Redesigning a two-helix minibinder against a DUF177 domain-containing protein

Target, a DUF177 domain-containing protein from Boudabousia liubingyangii (possibly one domain of it): MLIPIAQILREPQVPHDLELDLDVTEDWRTEYAHFVPGIYPLDLTVTASDGGVLVHAQTELDYQAECSRCVTEFEVPVEIELSEYYTTEARVAAALEEGDEDAENWPTHNGESFDLLPRLREEAILALPLLPLCEPDCEGLCADCGEPYRDLPEDHEHEVLDPRMAALKDFFKDSES
Starting binder, a 70-residue minibinder: NRERRRLEQIRDALKRFITNVKRLIRLYKRRASRARNAEKHQRDKATIKKLKELLKAAEEMLAEVEKRLQ

Computed backbone of the complex, before any changes:
Amino acid sequence: MLIPIAQILREPQVPHDLELDLDVTEDWRTEYAHFVPGIYPLDLTVTASDGGVLVHAQTELDYQAECSRCVTEFEVPVEIELSEYYTTEARVAAALEEGDEDAENWPTHNGESFDLLPRLREEAILALPLLPLCEPDCEGLCADCGEPYRDLPEDHEHEVLDPRMAALKDFFKDSES
Amino acid sequence: NRERRRLEQIRDALKRFITNVKRLIRLYKRRASRARNAEKHQRDKATIKKLKELLKAAEEMLAEVEKRLQ
């Protein structure tokens, strides 16, 4: 997703607002969650500063996930906000010569454009929860019948266990014997 | 048998978790190396440390489960 900046670079410290279409593809995912593929509105502000560009991107994406406690599939929106500085190859080279090893990971522009997509996709993936929950206080599954507790009558008498924690605890018990 | 099926389920869940955590560590490291805000840098460093601890624990559990499946 190449953003042209040649004209922006001629206007230092002037913010340029862009409204773009973001194409989310199948690879916007973790092991437990994925963004719903499709076209999303993206708000972008680009400001030239010190030969680089300050970039602020904002969008709201839908993701689908499997709940870590009750295994129910769900879909929710999440807000994605990126703040990034795209510098020059010359500044990266100078920083590396000074021993700043982090500079090899700094994003750059070529005076004509920069690619927003790699940084925005990474930010989106990092916004996904490590262990998704369909709701913040999900009770999980009944260990005896395998049904979510929310679907069971209140007189259903079983211990409430997180299925993933229960499996780990059972493993540790078996390992000690 | 039932015990072997349970161990295979645990093995598969651990492999999936380990794969996810390894990728997140790489992504957090890359973001931390770009940080121009000291607070964001410190948060990402703390997250990396926690993920490395989880990874080590999960890898030890996987090794034990795989040993029992042999």
């Amino acid at each position: 997703m190449l953003i042209p900046i040649a004209q922006i670079l001629r206007e230092p410290q002037v913010p340029h607002d862009l409204e773009l279409d973001l194409d989310v593809t199948e690879d916007w995912r973790t092991e437990y969650a994925h963004f719903v593929p499709g076209i999303y509105p993206l708000d972008l502000t680009v400001t030239a500063s010190d030969g680089g560009v300050l970039v602020h991107a904002q969008t709201e994406l839908d993701y689908q996930a499997e709940c870590s406690r009750c295994v129910t599939e769900f879909e929710v929106p999440v807000e994605i906000e990126l703040s990034e500085y795209y510098t020059t190859e010359a500044r990266v080279a100078a920083a590396l010569e000074e021993g700043d090893e982090d500079a090899e990971n700094w994003p750059t522009h070529n005076g004509e454009s920069f690619d927003l997509l790699p940084r925005l996709r990474e930010e989106a993936i990092l916004a996904l929860p490590l262990l998704p929950l369909c709701e913040p206080d999900c009770e999980g599954l009944c260990a005896d019948c395998g049904e979510p507790y929310r679907d069971l009558p209140e007189d259903h008498e079983h211990e409430v266990l997180d299925p993933r924690m229960a499996a780990l605890k059972d493993f540790f018990k078996d390992s000690e014997s | 048998n039932r015990e072997r099926r349970r161990l295979e389920q645990i093995r598969d869940a651990l492999k999936r978790f380990i794969t996810n955590v390894k990728r997140l560590i790489r992504l957090y490291k890359r973001r931390a190396s770009r940080a121009r805000n000291a607070e964001k840098h410190q948060r990402d460093k703390a997250t990396i440390k926690k993920l490395k601890e989880l990874l080590k624990a999960a890898e030890e559990m996987l090794a034990e489960v795989e040993k029992r499946l042999q």

The site on the target mixed acid with grease. Glu31, Glu66, Glu84, Glu122 and Glu123 supplied negative charge, while Ile125, Leu126, Leu128, Leu130, Leu168 and Phe171 offered apolar surface. Arg29, Thr30 and Tyr32 sat in a loop beside Glu31, and Asn105 and Trp106 lay near Asp102. The starting binder met this surface mostly with its first helix. Its Arg16, Arg30, Arg31 and Arg34 formed salt bridges with target glutamates, its Leu27 and Tyr28 packed against Leu126, and its Asn20 and Arg23 hydrogen-bonded to the backbone of the Glu31 loop. The second helix contributed only Met61, against Phe171. All of this is computed: the structures are models, the verdicts come from how a model rates each interface, and nothing was measured in a laboratory.

The first candidate carried the swap S33K, on the first helix. It was less likely to bind than the baseline, by the model, so serine stayed. Ser33 had packed against the target's Asp102 and Asn105, hydrogen-bonded to Asn105, and made a backbone hydrogen bond to Trp106. Lys33 kept only the packing on Asn105. The likely reason is size: a small polar side chain suited this spot, and a long charged one did not replace what it did. The binder's Arg68 also ended up near the target's Arg164, a pairing of like charges.

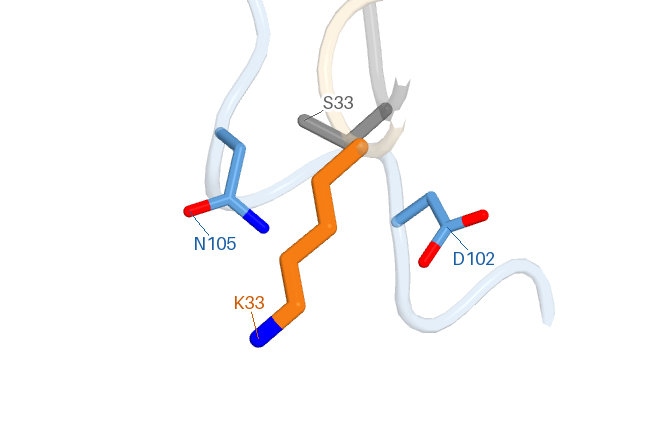
Close-up of S33K beside the target's Asp102 and Asn105, with the old side chain in gray, the new one in orange and the target's residues in blue. Throughout, dashed lines are the polar contacts of just the one model drawn; a bond that most other predictions lack is treated as absent in the text.

The next candidate was R30K, further up the same face of the first helix. The model rated it about as likely to bind as the baseline, and arginine was kept. Arg30 made a salt bridge with the target's Glu122 while lying close to Arg119, a like charge. Lys30 did exactly the same. Since both side chains are positive, an even result is unsurprising.

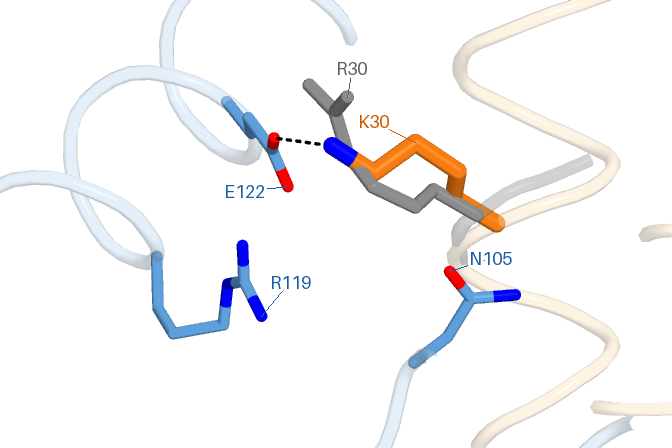
Close-up of R30K with the target's Asn105, Arg119 and Glu122.

E64Q followed, on the second helix. By the model, this candidate was neither more nor less likely to bind, and the baseline was unchanged. Glu64 had no steady contact with the target, and Gln64 had none either. The swap removed a negative charge, but at a position that appeared to do little at the interface.

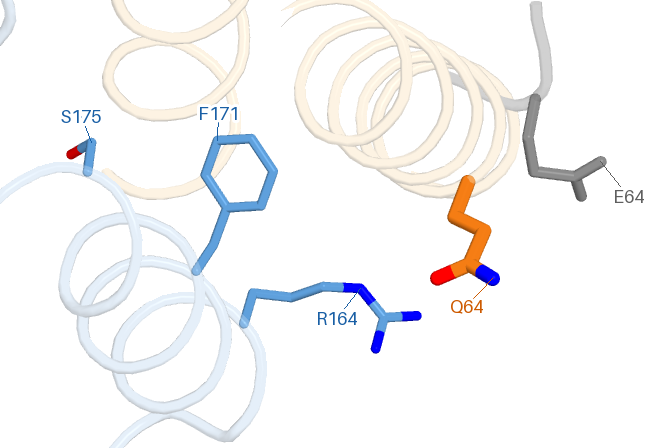
Close-up of E64Q with the target's Arg164, Phe171 and Ser175.

L7A came next, near the start of the first helix. Its predicted chance of binding was about the same as the baseline's, so Leu7 stayed. Neither the leucine nor the much smaller alanine held a steady contact with the target. The modelled binder did shift in its placement, which makes a residue-by-residue reading less secure, but the shift came with no clear gain or cost.

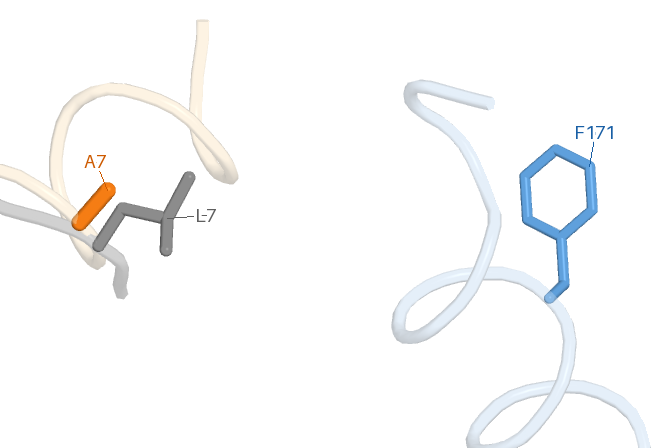
Close-up of L7A with the target's Phe171.

The following candidate carried N20D, in the middle of the first helix. It was more likely to bind than the baseline, by the model, and Asp20 was carried forward. Asn20 had packed on the target's Glu31 and Tyr32 and hydrogen-bonded to the backbone of Glu31. Asp20 kept that hydrogen bond and packed on Thr30 and Glu31. Around it, the binder's Val21 and Leu24 gained packing on Leu130, and Ala13 gained a backbone hydrogen bond to Tyr32, while Phe17 lost its packing on Tyr32. A negative side chain beside Glu31 is not an obvious improvement, and the contacts at position 20 do not explain it. The added apolar packing nearby may have helped.

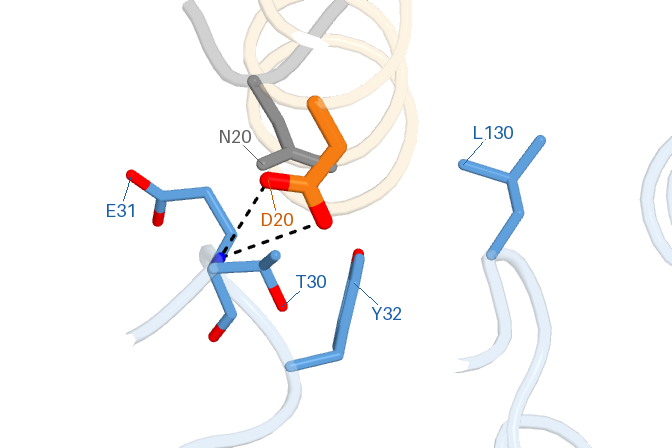
Close-up of N20D with the target's Thr30, Glu31, Tyr32 and Leu130.

On this new baseline, the next swap was L27I. The candidate was far less likely to bind, by the model, and leucine was retained. Leu27 had packed on the target's Glu122, Ile125 and Leu126, at the apolar heart of the site. With Ile27 the model could not settle on a trustworthy placement, so there are no new contacts to compare. Leucine and isoleucine are equally greasy and equal in size, so the difference presumably lay in their shape, though the model does not show how.

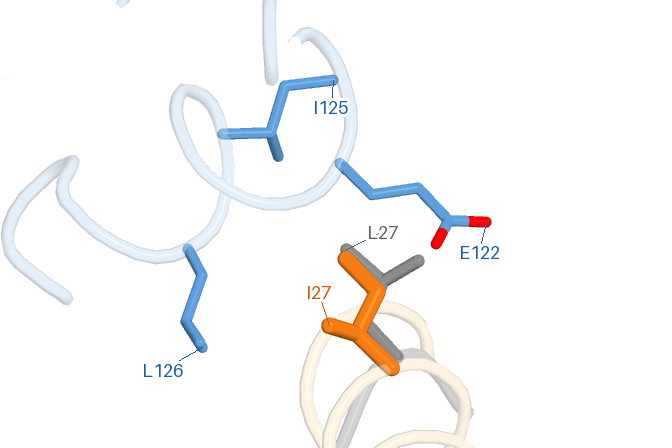
Close-up of L27I with the target's Glu122, Ile125 and Leu126.

Then came R23L, one helical turn before Leu27. This candidate was more likely to bind than the baseline, by the model, and Leu23 was carried forward. Arg23 had hydrogen-bonded to the backbone of the target's Arg29 and packed on Ile125. Leu23 made only marginal contact with Arg29, Thr30 and Ile125, so the position lost interactions even as the prediction improved. The binder's placement shifted, and its Phe17 gained packing on Leu168. One plausible reason is polarity: an uncharged, apolar side chain may sit more comfortably near Ile125 than an arginine facing the target's own Arg29.

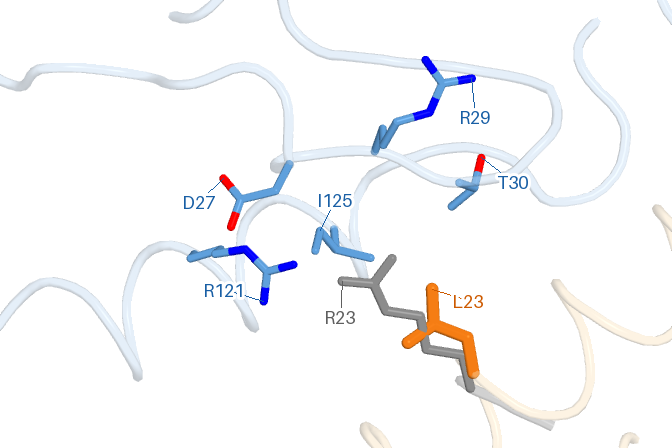
Close-up of R23L with the target's Asp27, Arg29, Thr30, Arg121 and Ile125.

R16K was tried next, toward the front of the first helix. The model gave it about the same likelihood of binding, and Arg16 remained. The arginine had made salt bridges with the target's Glu31 and Glu66, hydrogen-bonded to the backbone of Glu31, and packed on Glu31 and Tyr32. Lys16 kept only the packing on Glu31. That is a considerable loss of contacts for no clear predicted cost. The positive charge, which lysine preserves near two glutamates, may be what counted, but no neutral residue was tried here.

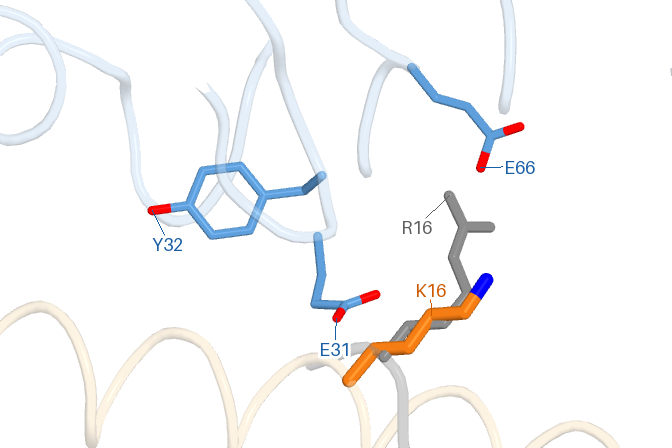
Close-up of R16K with the target's Glu31, Tyr32 and Glu66.

The next candidate combined three swaps, Q9R/F17L/D20N, the last of which restored the starting residue at position 20. Together they were less likely to bind than the baseline, by the model, and none was kept. Residue 9 had no steady contact before or after. Phe17 had packed on the target's Leu130, Leu131 and Leu168, whereas Leu17 showed only a backbone hydrogen bond to Tyr32. Asn20 packed on Glu31 and Tyr32 but lost the hydrogen bond to the backbone of Glu31 that Asp20 had made. Losing the large aromatic ring from an apolar patch is a plausible cause, as is losing Asp20, which had helped when it was introduced alone. This candidate cannot separate the two.

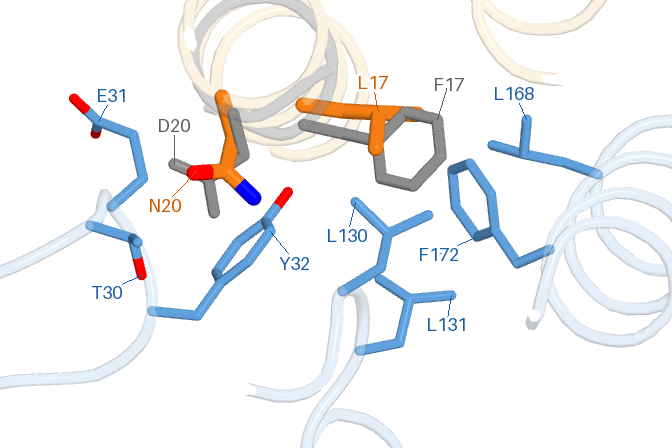
Close-up of D20N and F17L with the target's Thr30, Glu31, Tyr32, Leu130, Leu131, Leu168 and Phe172.

R30Y returned to position 30, this time with an aromatic residue. The candidate was about as likely to bind as the baseline, by the model, so arginine stayed again. Arg30 had its salt bridge with the target's Glu122 and its uneasy closeness to Arg119. Tyr30 gave up the charge and packed across Asn105, Arg119 and Glu122 instead. The broader packing may have offset the lost salt bridge.

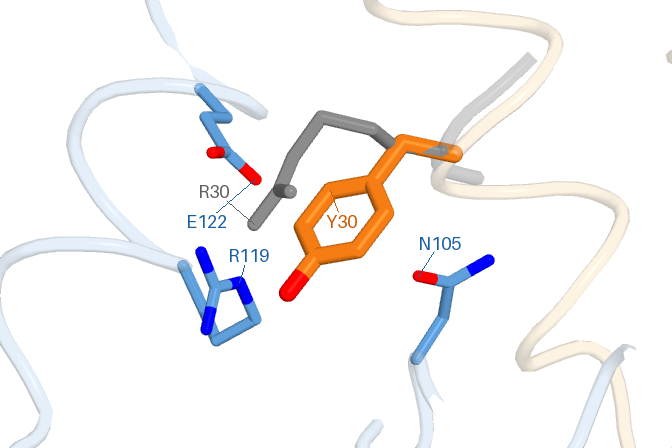
Close-up of R30Y with the target's Asn105, Arg119 and Glu122.

T19H was next, beside Asp20. Its predicted likelihood of binding did not clearly differ from the baseline's, and threonine was kept. Thr19 packed on the target's Glu31, and so did the larger His19. Elsewhere, Phe17 lost its packing on Leu168 without an evident penalty. With the local contact preserved, the even result fits.

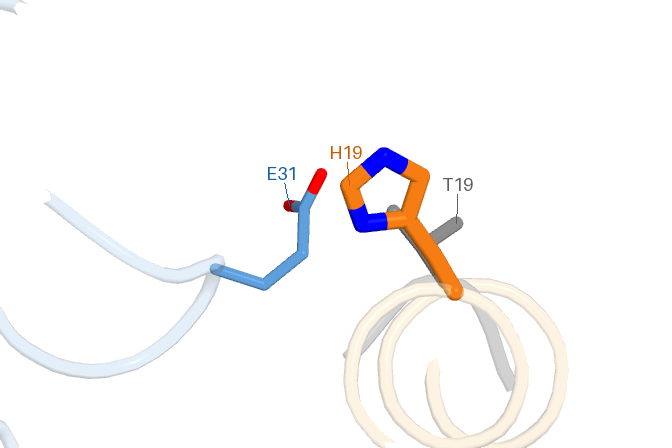
Close-up of T19H with the target's Glu31.

Another three-part candidate followed, V21I/L24F/H41K, with two swaps on the first helix and one on the second. By the model it was more likely to bind than the baseline, and all three were carried forward. Ile21 packed on the target's Leu130, as Val21 had. Leu24 had also packed on Leu130, and the larger, aromatic Phe24 packed on Thr30 and Leu126 instead. His41 had no steady contact, while Lys41 formed a salt bridge with Asp102. In addition, the binder's Leu14 gained packing on Pro163, and Phe17 exchanged Leu168 for Arg164. More apolar bulk and a new charge pairing are both reasonable explanations, but the swaps arrived together, so no single one can be credited.

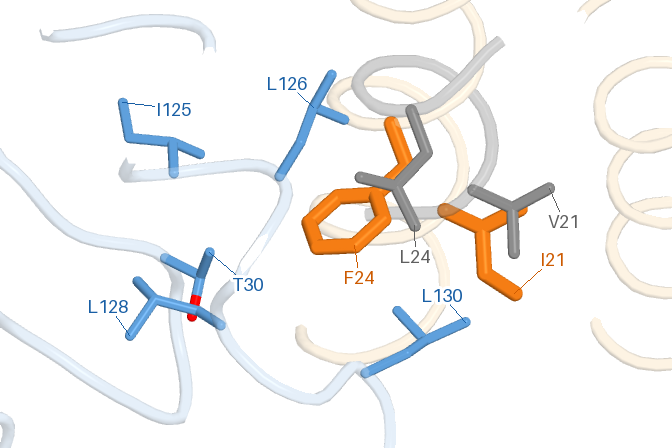
Close-up of L24F and V21I with the target's Thr30, Ile125, Leu126, Leu128 and Leu130.

The swap I10M then went onto that baseline, near the front of the first helix. The candidate was about as likely to bind, by the model, and isoleucine stayed. Ile10 had packed on the target's Pro163, and Met10 had no steady contact. The binder's Arg2 gained a hydrogen bond to the backbone of Asp144, which may have made up for some of the loss.

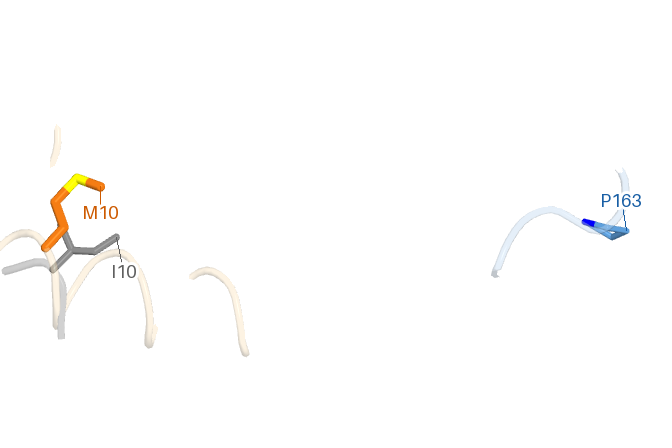
Close-up of I10M with the target's Pro163.

I10E put a charged residue at the same position. Again the model saw about the same likelihood of binding, and Ile10 was kept. Glu10, like Met10, lost the packing on Pro163, and here no new contact appeared in exchange. Since an apolar and a charged replacement both came out even, that packing probably contributed little.

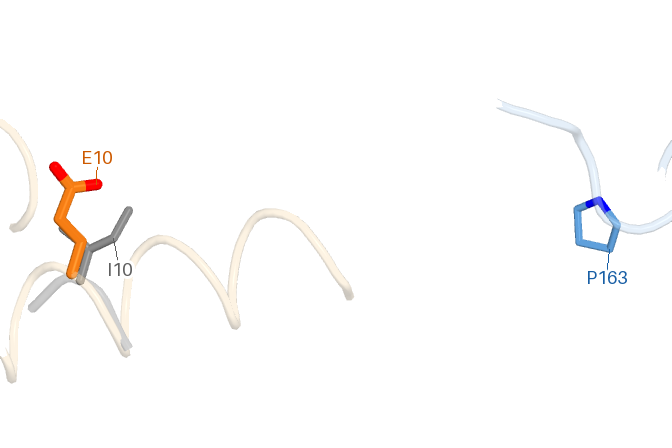
Close-up of I10E with the target's Pro163.

The next candidate joined R30N/R34V/M61W, spanning both helices. It was predicted to bind about as well as the baseline, which stayed in place. Asn30 replaced the salt bridge to the target's Glu122 with a hydrogen bond to the same residue. Arg34 had made salt bridges with Glu84 and Glu122 while lying close to Arg119. Val34 lost those and packed on Asn105 and Pro107. Met61 had packed on Ala166 and Ala167, but Trp61 held no steady contact, and Ile10 and Leu14 both came away from Pro163. So many losses without a clear predicted cost are hard to explain from the contacts, and opposing effects could be hidden in the combination.

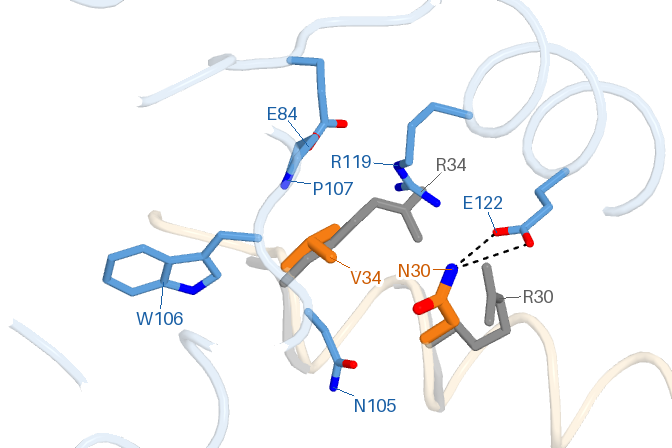
Close-up of R34V and R30N with the target's Glu84, Asn105, Trp106, Pro107, Arg119 and Glu122.

L23M revisited position 23. The candidate was about as likely to bind as the baseline, by the model, and leucine was retained. Leu23 had only grazed the target's Arg29, Thr30 and Ile125, while Met23 packed more firmly on Thr30 and Ile125. Both are uncharged and apolar, which may be why they were rated alike.

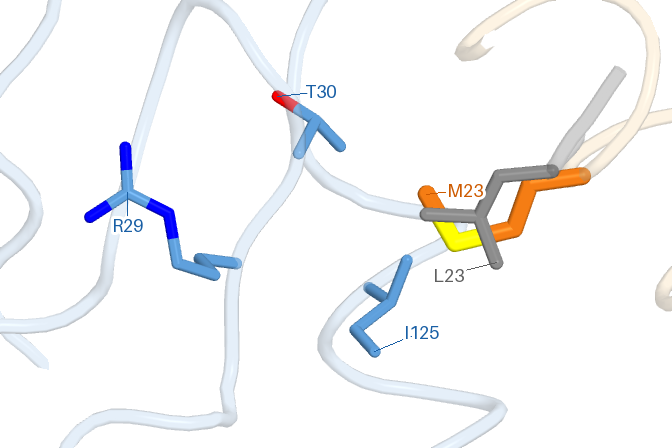
Close-up of L23M with the target's Arg29, Thr30 and Ile125.

K41Y tested the second helix again. It was neither more nor less likely to bind, by the model, so lysine stayed. Lys41 had a salt bridge with the target's Asp102, and Tyr41 had no steady contact. Leu14 and Phe17 also lost their packing on Pro163 and Arg164, while Arg34 gained packing on Glu84 and Asn105. The Asp102 salt bridge therefore seemed dispensable, at least when those other contacts could rearrange.

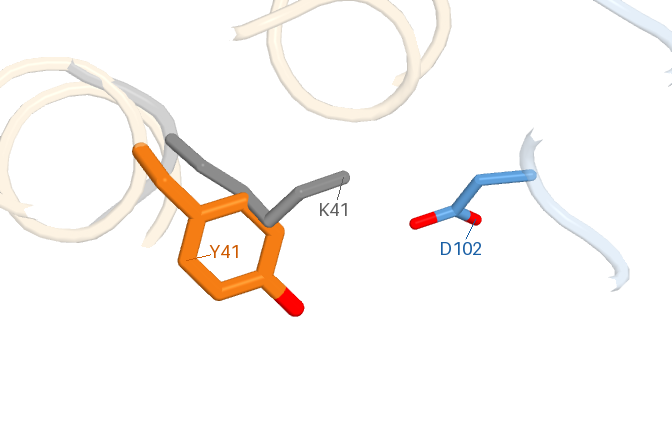
Close-up of K41Y with the target's Asp102.

The best design overall was therefore the baseline that already carried N20D, R23L, V21I, L24F and H41K. By the model it was far more likely to bind than the starting binder, and its predicted interface was a confident one.

Best design: NRERRRLEQIRDALKRFITDIKLFIRLYKRRASRARNAEKKQRDKATIKKLKELLKAAEEMLAEVEKRLQ

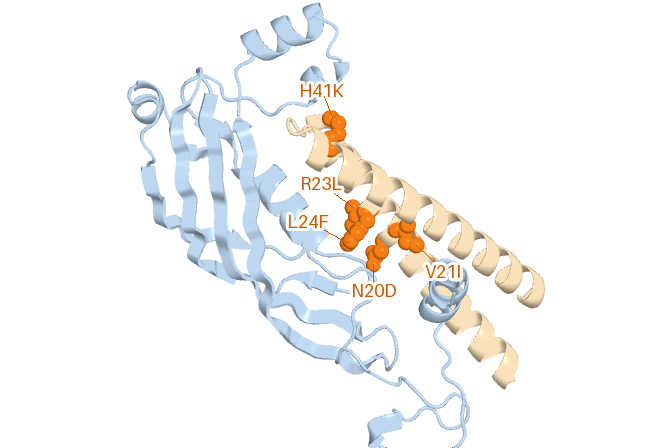
The whole final complex, with the target in pale blue, the binder in pale orange and the side chains that differ from the start shown as orange spheres.

For this target, the predictions favor a first helix that lays an apolar stripe across Ile125, Leu126 and Leu130, flanked by positive charge facing the glutamates. Position 27 was the most sensitive one tried. It wants leucine, and even isoleucine was predicted to be very costly. Position 23 favors an uncharged, apolar side chain, with leucine and methionine rated alike and both standing where arginine had done less well. Position 20 favors aspartate over asparagine, a preference seen clearly in one single swap and consistent with the mixed candidate that reversed it. Position 33 favors a small polar serine that can hydrogen-bond to Asn105, and a long charged lysine there is best avoided.

Other lessons are softer. Isoleucine at 21 and phenylalanine at 24 came in with a predicted gain, but alongside Lys41, so their separate shares are unknown. Replacing Lys41 later made no clear difference, which hints that the apolar pair mattered more. An aromatic residue at 17 looks worth keeping, though its loss was tested only in company. Positive charge at 16 suits Glu31 and Glu66, and lysine seemed to serve as well as arginine. Position 30 tolerated lysine and tyrosine, and asparagine in a combination, so its salt bridge does not appear essential. Positions 7, 10, 19 and 64 also accepted the changes tried, which makes them reasonable places to adjust other properties of the binder. What to avoid, on these predictions, is disturbing Leu27, crowding Ser33, or judging a swap by its contact list alone, since several lost contacts at no clear cost and R23L lost some while improving.